Interviewer: What is the target?

Designer: The addiction module toxin RelE, from the Terrabacteria group. Our binder is a nanobody.

Interviewer: Here is the target sequence: MIEIEWTEDSKDDYEKLEGSQRVFVDKAIARIKVHGMNAGESLSGNLTGCNKLKNKKMGLRVIFREVEGKVEVIQIIVIGKRRNKLVYKTAAKRIK

And the starting nanobody: EVQLVESGGGLVQAGGSLRLSCVASGITLKNNILAWYRQPPGNERDWVATIHDGFTDYADSVKGRFTVSRDNAKNTLYLQMNSLEPEDTATYYCWDTLFNIWGQGTLVTVSS

Predicted complex (target, then binder):
Amino acid sequence: MIEIEWTEDSKDDYEKLEGSQRVFVDKAIARIKVHGMNAGESLSGNLTGCNKLKNKKMGLRVIFREVEGKVEVIQIIVIGKRRNKLVYKTAAKRIK
Amino acid sequence: EVQLVESGGGLVQAGGSLRLSCVASGITLKNNILAWYRQPPGNERDWVATIHDGFTDYADSVKGRFTVSRDNAKNTLYLQMNSLEPEDTATYYCWDTLFNIWGQGTLVTVSS
Repeated sequence: MIEIEWTEDSKDDYEKLEGSQRVFVDKAIARIKVHGMNAGESLSGNLTGCNKLKNKKMGLRVIFREVEGKVEVIQIIVIGKRRNKLVYKTAAKRIK
Repeated sequence: EVQLVESGGGLVQAGGSLRLSCVASGITLKNNILAWYRQPPGNERDWVATIHDGFTDYADSVKGRFTVSRDNAKNTLYLQMNSLEPEDTATYYCWDTLFNIWGQGTLVTVSS
């Protein structure tokens, strides 16, 4: 089973979640633990190597990637709103 | 058959402590994302605590008083509840997010 690596930033993102957002994100993380980088959709451009899981109704995204040099460890980069590409801009800042 | 069974509920005076258990059968809890929820009488089910790889998170109303933990050898999730208050009165449920299953619940009643 895939191990999840949390950063201080993505822990902060998670701790801000409310009710149904928490349920979606918990289920999304569970899918990542089972499927790894086969979960969700791959991203491109400055987020090449990252994947996302999304909830269109909530406008919510979970961005994640493999941890370089570690087998079967996936890092949660950001949990956030898609609105105005905010979640993607935040992810790009965090991975540089 | 996959089951979660909560136990350890009961009647306790305000300021007291209880330890809830959630025993799994048919699945292993190791490395799963597990949560405690509670349903006060006549109200909706509220989030209490979640245990992840490498950290735990708590609702503001229980932070500092409740501790979630896991014993992999016993395939059991625990909730240690200290400094109980009457508003902690509820049926407490455990939830395994990977299998999306809930236990039947255990009732906690806190008297003043």

Where is the site?

Designer: It spans the target's N-terminal residues, M1 to W6, and helical positions from K11 to V34. Numbering is sequential along each chain, not by an antibody scheme. All structures and binding effects here are computed, not measured.

Interviewer: Binder D53, in CDR2, hydrogen-bonds to the target's I4 backbone and forms a salt bridge with K33. Does D53T increase predicted binding, decrease it or leave it unchanged?

Designer: It decreases it, and no reliable pose emerges. Threonine is uncharged, so losing the salt bridge is a likely cause.

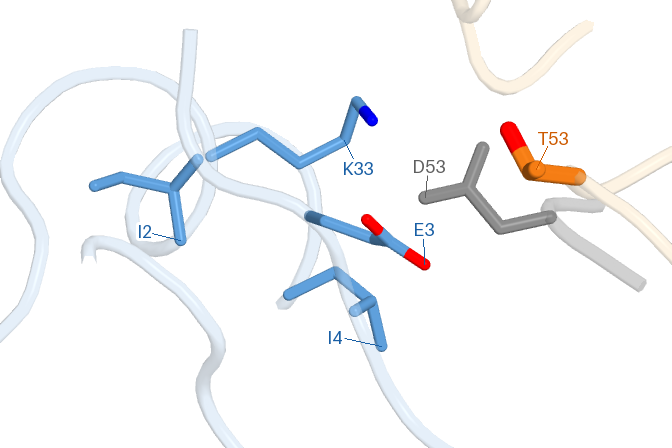
D53T beside target I4 and K33, with the old side chain gray, the new one orange and target residues blue. These views use one predicted model apiece and draw its polar contacts as dashes; the description keeps to bonds found in a majority of the models.

Interviewer: Binder F55, also in CDR2, rests against target W6, K11 and Y14. Would F55H be an upgrade?

Designer: No, a predicted downgrade, with the pose uncertain. A smaller, more polar ring probably suits that aromatic patch less well.

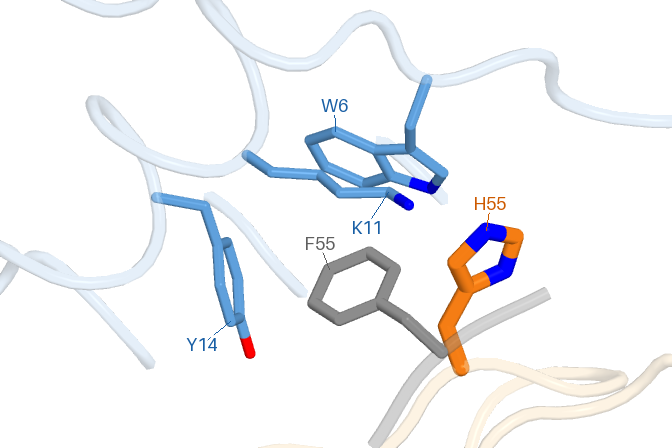
F55H overlaid on the starting pose, with target W6, K11 and Y14.

Interviewer: Take N31E/H52W/F55W/N100W. Binder N31, in CDR1, bonds through its backbone to target K33, H52 hydrogen-bonds and packs with Y14, F55 covers its patch, and N100, in CDR3, grazes K27. Does recognition improve?

Designer: No, predicted recognition worsens, with no dependable pose. Three new tryptophans may crowd the interface, but no single swap can be blamed.

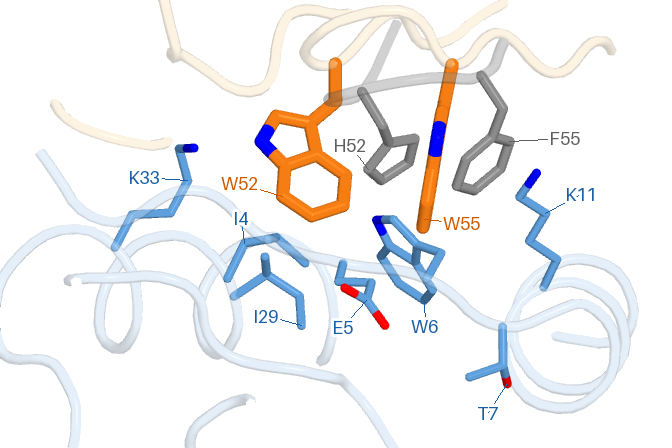
H52W/F55W overlaid on the starting pose, near target W6, K11 and I29.

Interviewer: How would you classify H52I, which replaces that CDR2 histidine against target Y14?

Designer: Predicted binding increases. The hydrogen bond goes, but isoleucine packs against target W6, Y14 and I29, and nearby binder residues pick up M1, A30 and K27. A nonpolar side chain seems to suit this greasy spot. This becomes the working design.

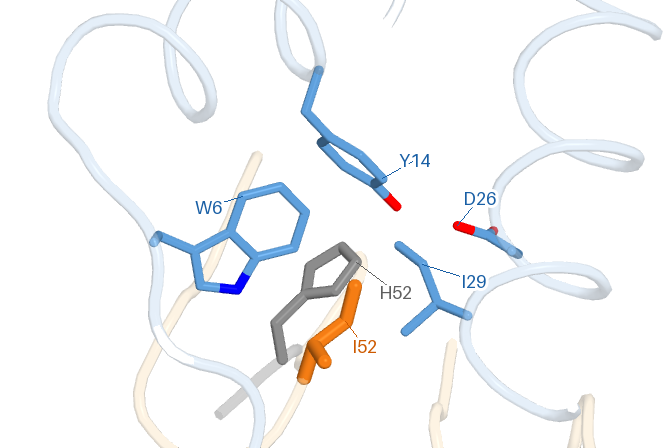
H52I among target W6, Y14 and I29.

Interviewer: Suppose we swap in I52V/F55V/L98E. Binder I52 and F55 share target W6 and Y14, while L98, in CDR3, touches M1 and A30. An upgrade?

Designer: No, a large predicted downgrade, without a trustworthy pose. Shrinking two hydrophobic side chains and putting a charge on a nonpolar surface could each contribute.

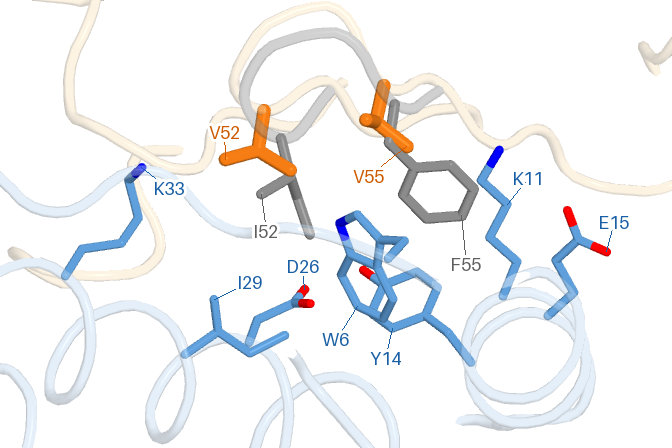
I52V/F55V overlaid on the working design's pose, near target W6, Y14 and I29.

Interviewer: Binder D57, in CDR2, touches target Y14 and E15 and forms a salt bridge with R22. Does D57A improve recognition?

Designer: Yes, predicted recognition improves greatly. Alanine still touches Y14 and E15. Binder W47, in the framework, gains both, and T50 hydrogen-bonds to Y14, though I52 loses it. The aspartate sat near negatively charged E15, and relieving that repulsion probably outweighs the lost bridge. We keep D57A.

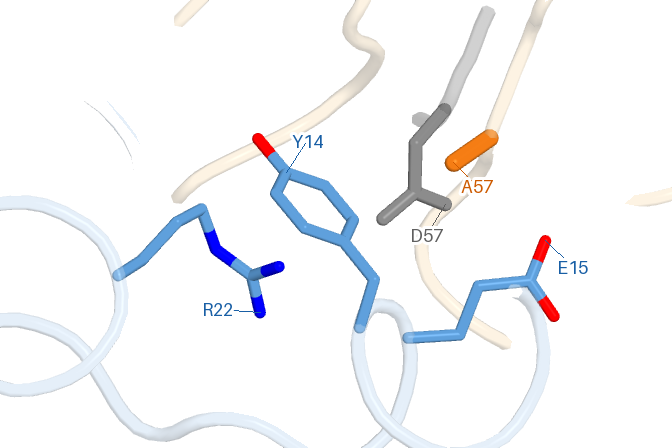
D57A with target Y14, E15 and R22.

Interviewer: Classify T50M/F55W/T56K, all in CDR2. Binder T50 hydrogen-bonds to target Y14, F55 sits on its patch, and T56's backbone bonds to K11.

Designer: Predicted binding decreases sharply. W55 adds target E15, but M50 only packs on Y14, K56 makes no lasting contact, and binder W47, A57 and Y58 lose E15. The missing hydrogen bonds may matter, though the swaps can't be separated.

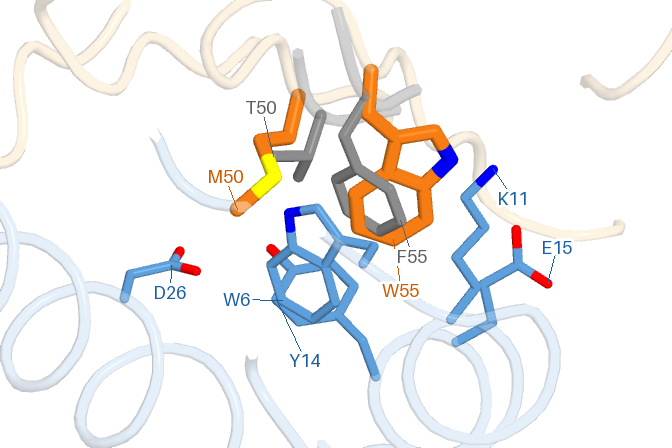
T50M/F55W near target W6, K11, Y14 and E15.

Interviewer: Would F55Y, adding a hydroxyl to the ring on target W6, K11 and Y14, be an upgrade?

Designer: No, a predicted downgrade. Tyrosine keeps those contacts and bonds to K11's backbone, but binder T56 loses its K11 bond and W47 leaves Y14 and E15. Accommodating the hydroxyl may displace its neighbors.

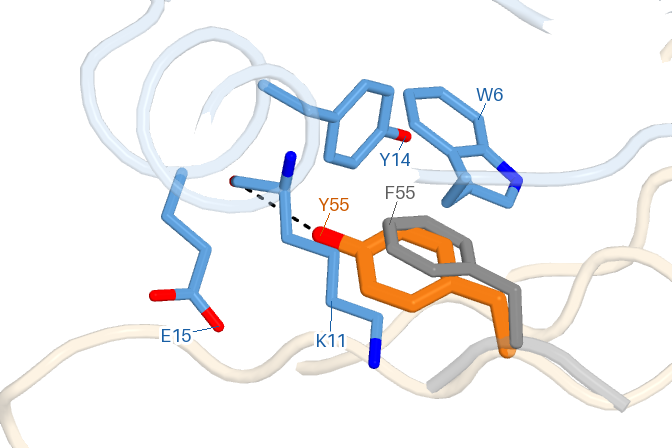
F55Y with target W6, K11, Y14 and E15.

Interviewer: Binder T97, in CDR3, lies against target D26 and K27. Does T97V improve recognition?

Designer: No, predicted recognition is essentially unaffected. Similarly shaped valine touches the same residues, so the hydroxyl seems dispensable. The working design keeps threonine.

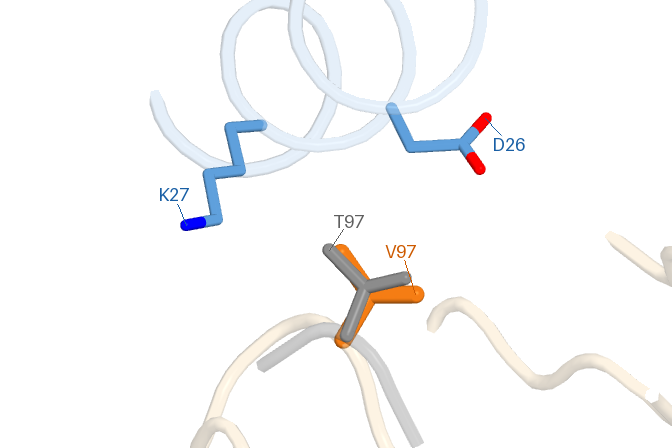
T97V against target D26 and K27.

Interviewer: Classify F55K, again replacing the ring on target W6, K11 and Y14.

Designer: Predicted binding decreases steeply, and no pose is convincing. Lysine likely forfeits aromatic packing while bringing positive charge near K11.

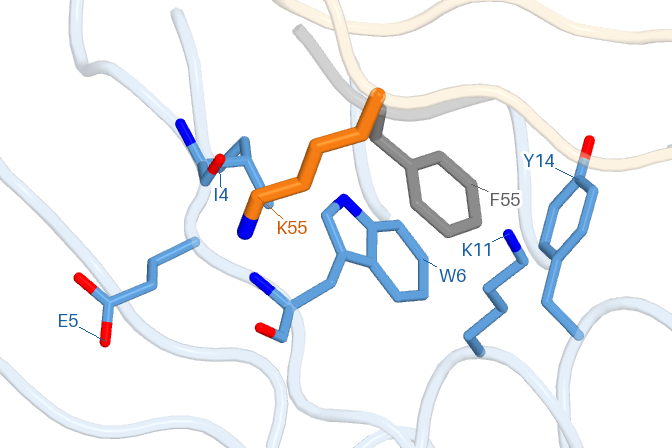
F55K overlaid on the working design's pose, with target W6, K11 and Y14.

Interviewer: Suppose we try D53Q, at the aspartate holding target K33 and the I4 backbone. An upgrade?

Designer: No, a large predicted downgrade. Glutamine hydrogen-bonds to K33 and its backbone bonds to target W6, but the salt bridge and I4 bond disappear. As with threonine, a neutral side chain seems a poor substitute.

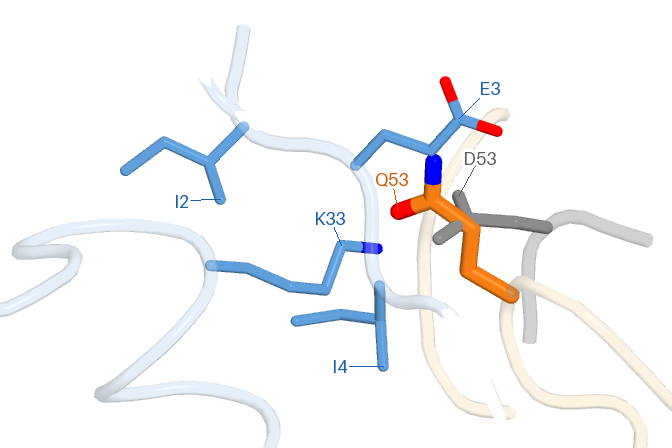
D53Q near target I4 and K33.

Interviewer: Does T50F/D53T/T56S improve recognition? Those binder positions bond to target Y14, to I4 and K33, and to K11, respectively.

Designer: No, predicted recognition is far worse, with the pose unresolved. D53T was unfavorable alone, and phenylalanine can't keep T50's hydrogen bond, but their shares are unknown.

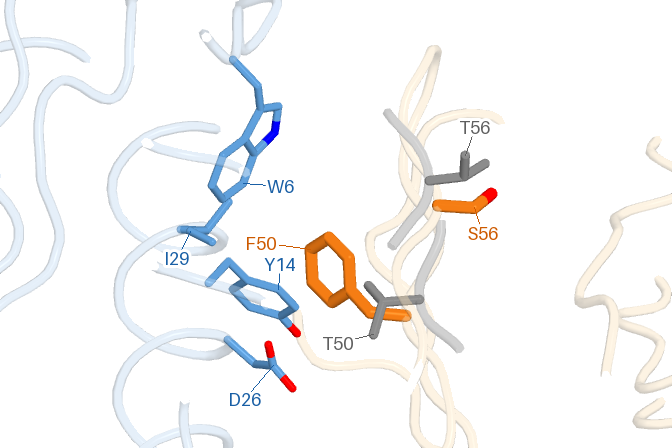
T50F/T56S, with target W6, Y14, D26 and I29.

Interviewer: Classify F55W/T97V/L98I/N100D. Binder F55 covers its patch, T97 touches target D26 and K27, L98 touches A30, and N100 has no stable partner.

Designer: Predicted binding increases. W55 extends to E15, V97 keeps threonine's contacts, I98 adds M1 and K33, and D100 forms a salt bridge with K27. The broader ring and new charge pair are plausible contributors, though neither is isolated. Evidently tryptophan can fit at 55, despite the earlier combinations. All four swaps carry forward.

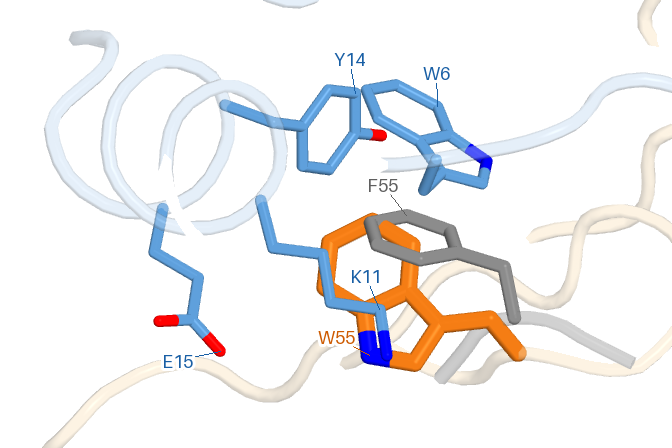
F55W with target W6, K11, Y14 and E15.

Interviewer: Binder I98 now touches target M1, A30 and K33. Would reverting with I98L be an upgrade?

Designer: No, the prediction is more of a wash. Leucine keeps only M1, while binder W95 gains target V23. Either hydrophobic side chain seems acceptable, and isoleucine stays.

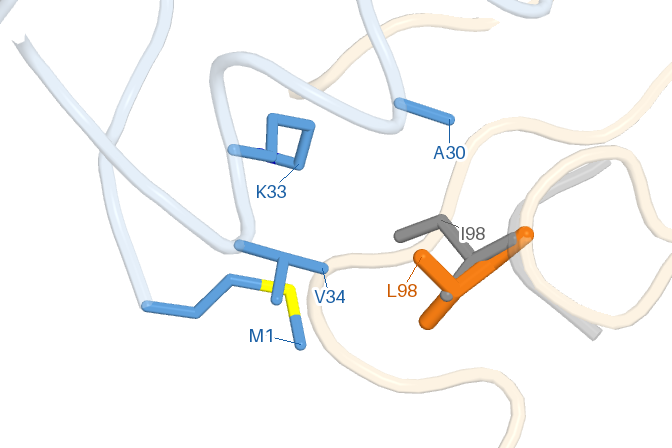
I98L near target M1, A30, K33 and V34.

Interviewer: Consider N31G/I33V/I98L. In CDR1, binder N31's backbone bonds to target K33, and I33 touches I29, A30 and K33. I98 is as before. Does recognition improve?

Designer: Yes, predicted recognition improves. G31 keeps the backbone bond, V33 meets D26, I29 and A30, and L98 meets A30 and V34. Smaller CDR1 side chains may sit better against the helix, since I98L alone changed little. This is the new working design.

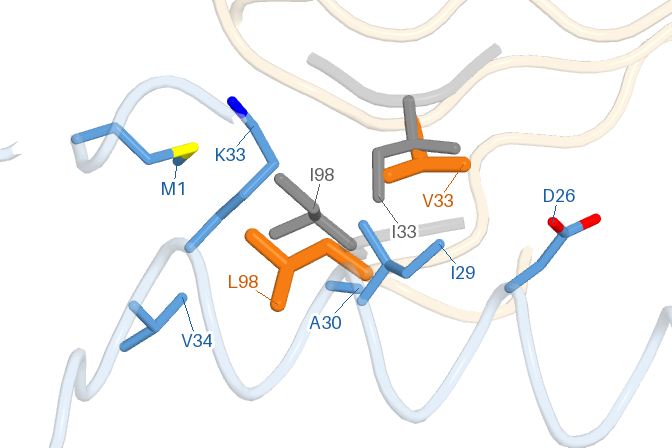
I33V/I98L near target D26, I29, A30 and V34.

Interviewer: Classify G31V/T50V/I52T/W95Y. Binder G31 bonds to target K33 and T50 to Y14, I52 packs against I4 and I29, and W95, in CDR3, against V23 and K27.

Designer: Predicted binding decreases greatly, leaving no credible pose. Removing T50's hydroxyl, making 52 polar and shrinking the ring at 95 are all suspects.

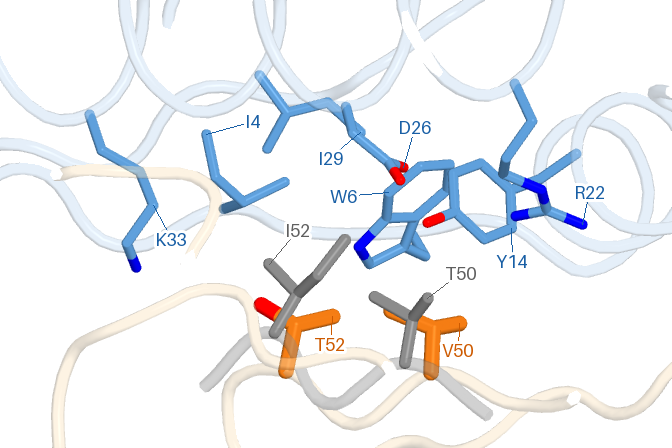
T50V/I52T near target I4, Y14 and I29.

Interviewer: Would G31A, at that backbone link to target K33, be an upgrade?

Designer: No, predicted binding is about the same. Alanine keeps the bond and touches target M1, and binder T50 gains a bond to D26. The contacts don't explain why these additions bring no benefit. Glycine stays.

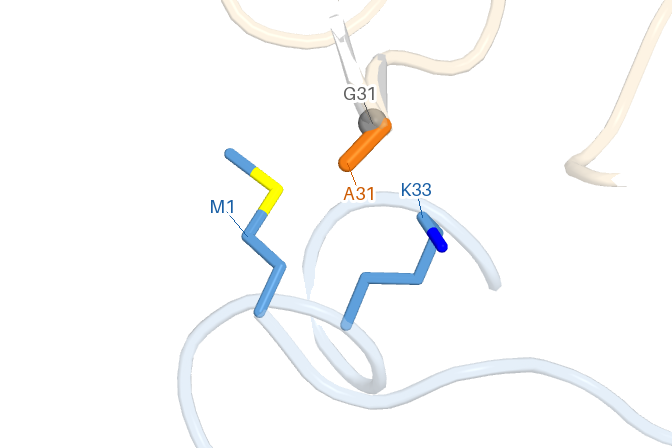
G31A with target M1 and K33.

Interviewer: Which design comes out best overall?

Designer: The one carrying N31G/I33V/H52I/F55W/D57A/T97V/N100D. It is predicted to bind far better than the start, with a confidently modelled interface.

Its sequence is: EVQLVESGGGLVQAGGSLRLSCVASGITLKGNVLAWYRQPPGNERDWVATIIDGWTAYADSVKGRFTVSRDNAKNTLYLQMNSLEPEDTATYYCWDVLFDIWGQGTLVTVSS

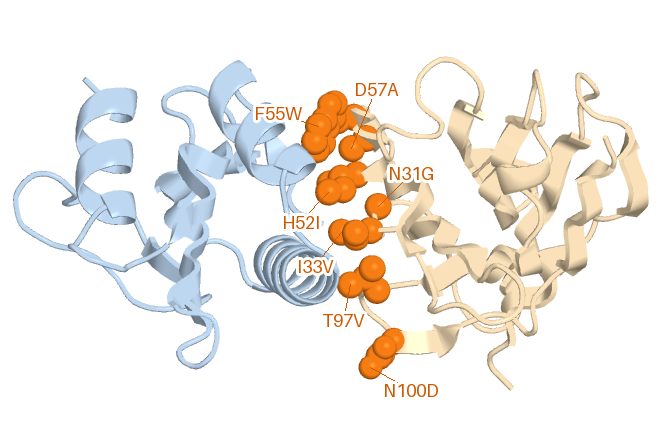
The final complex, with the target pale blue, the binder pale orange and the changed side chains as orange spheres.

Interviewer: What does this target want from a binder?

Designer: In CDR2, the predictions favor aspartate at 53 for target K33 and the I4 backbone, isoleucine at 52 near I29, and phenylalanine or tryptophan at 55 over W6, K11 and Y14. They favor small, neutral alanine at 57, beside E15. Binder T50 hydrogen-bonds to Y14, though it was never changed alone.

Along the target's V23 to V34 helix, the best model has small residues at binder 31 and 33, tryptophan at 95 and aspartate at 100 facing K27. Threonine or valine serves at 97, and leucine or isoleucine at 98.

The predictions argue against neutralizing 53, against histidine, tyrosine or lysine at 55, and against aspartate at 57, even though it offers a salt bridge.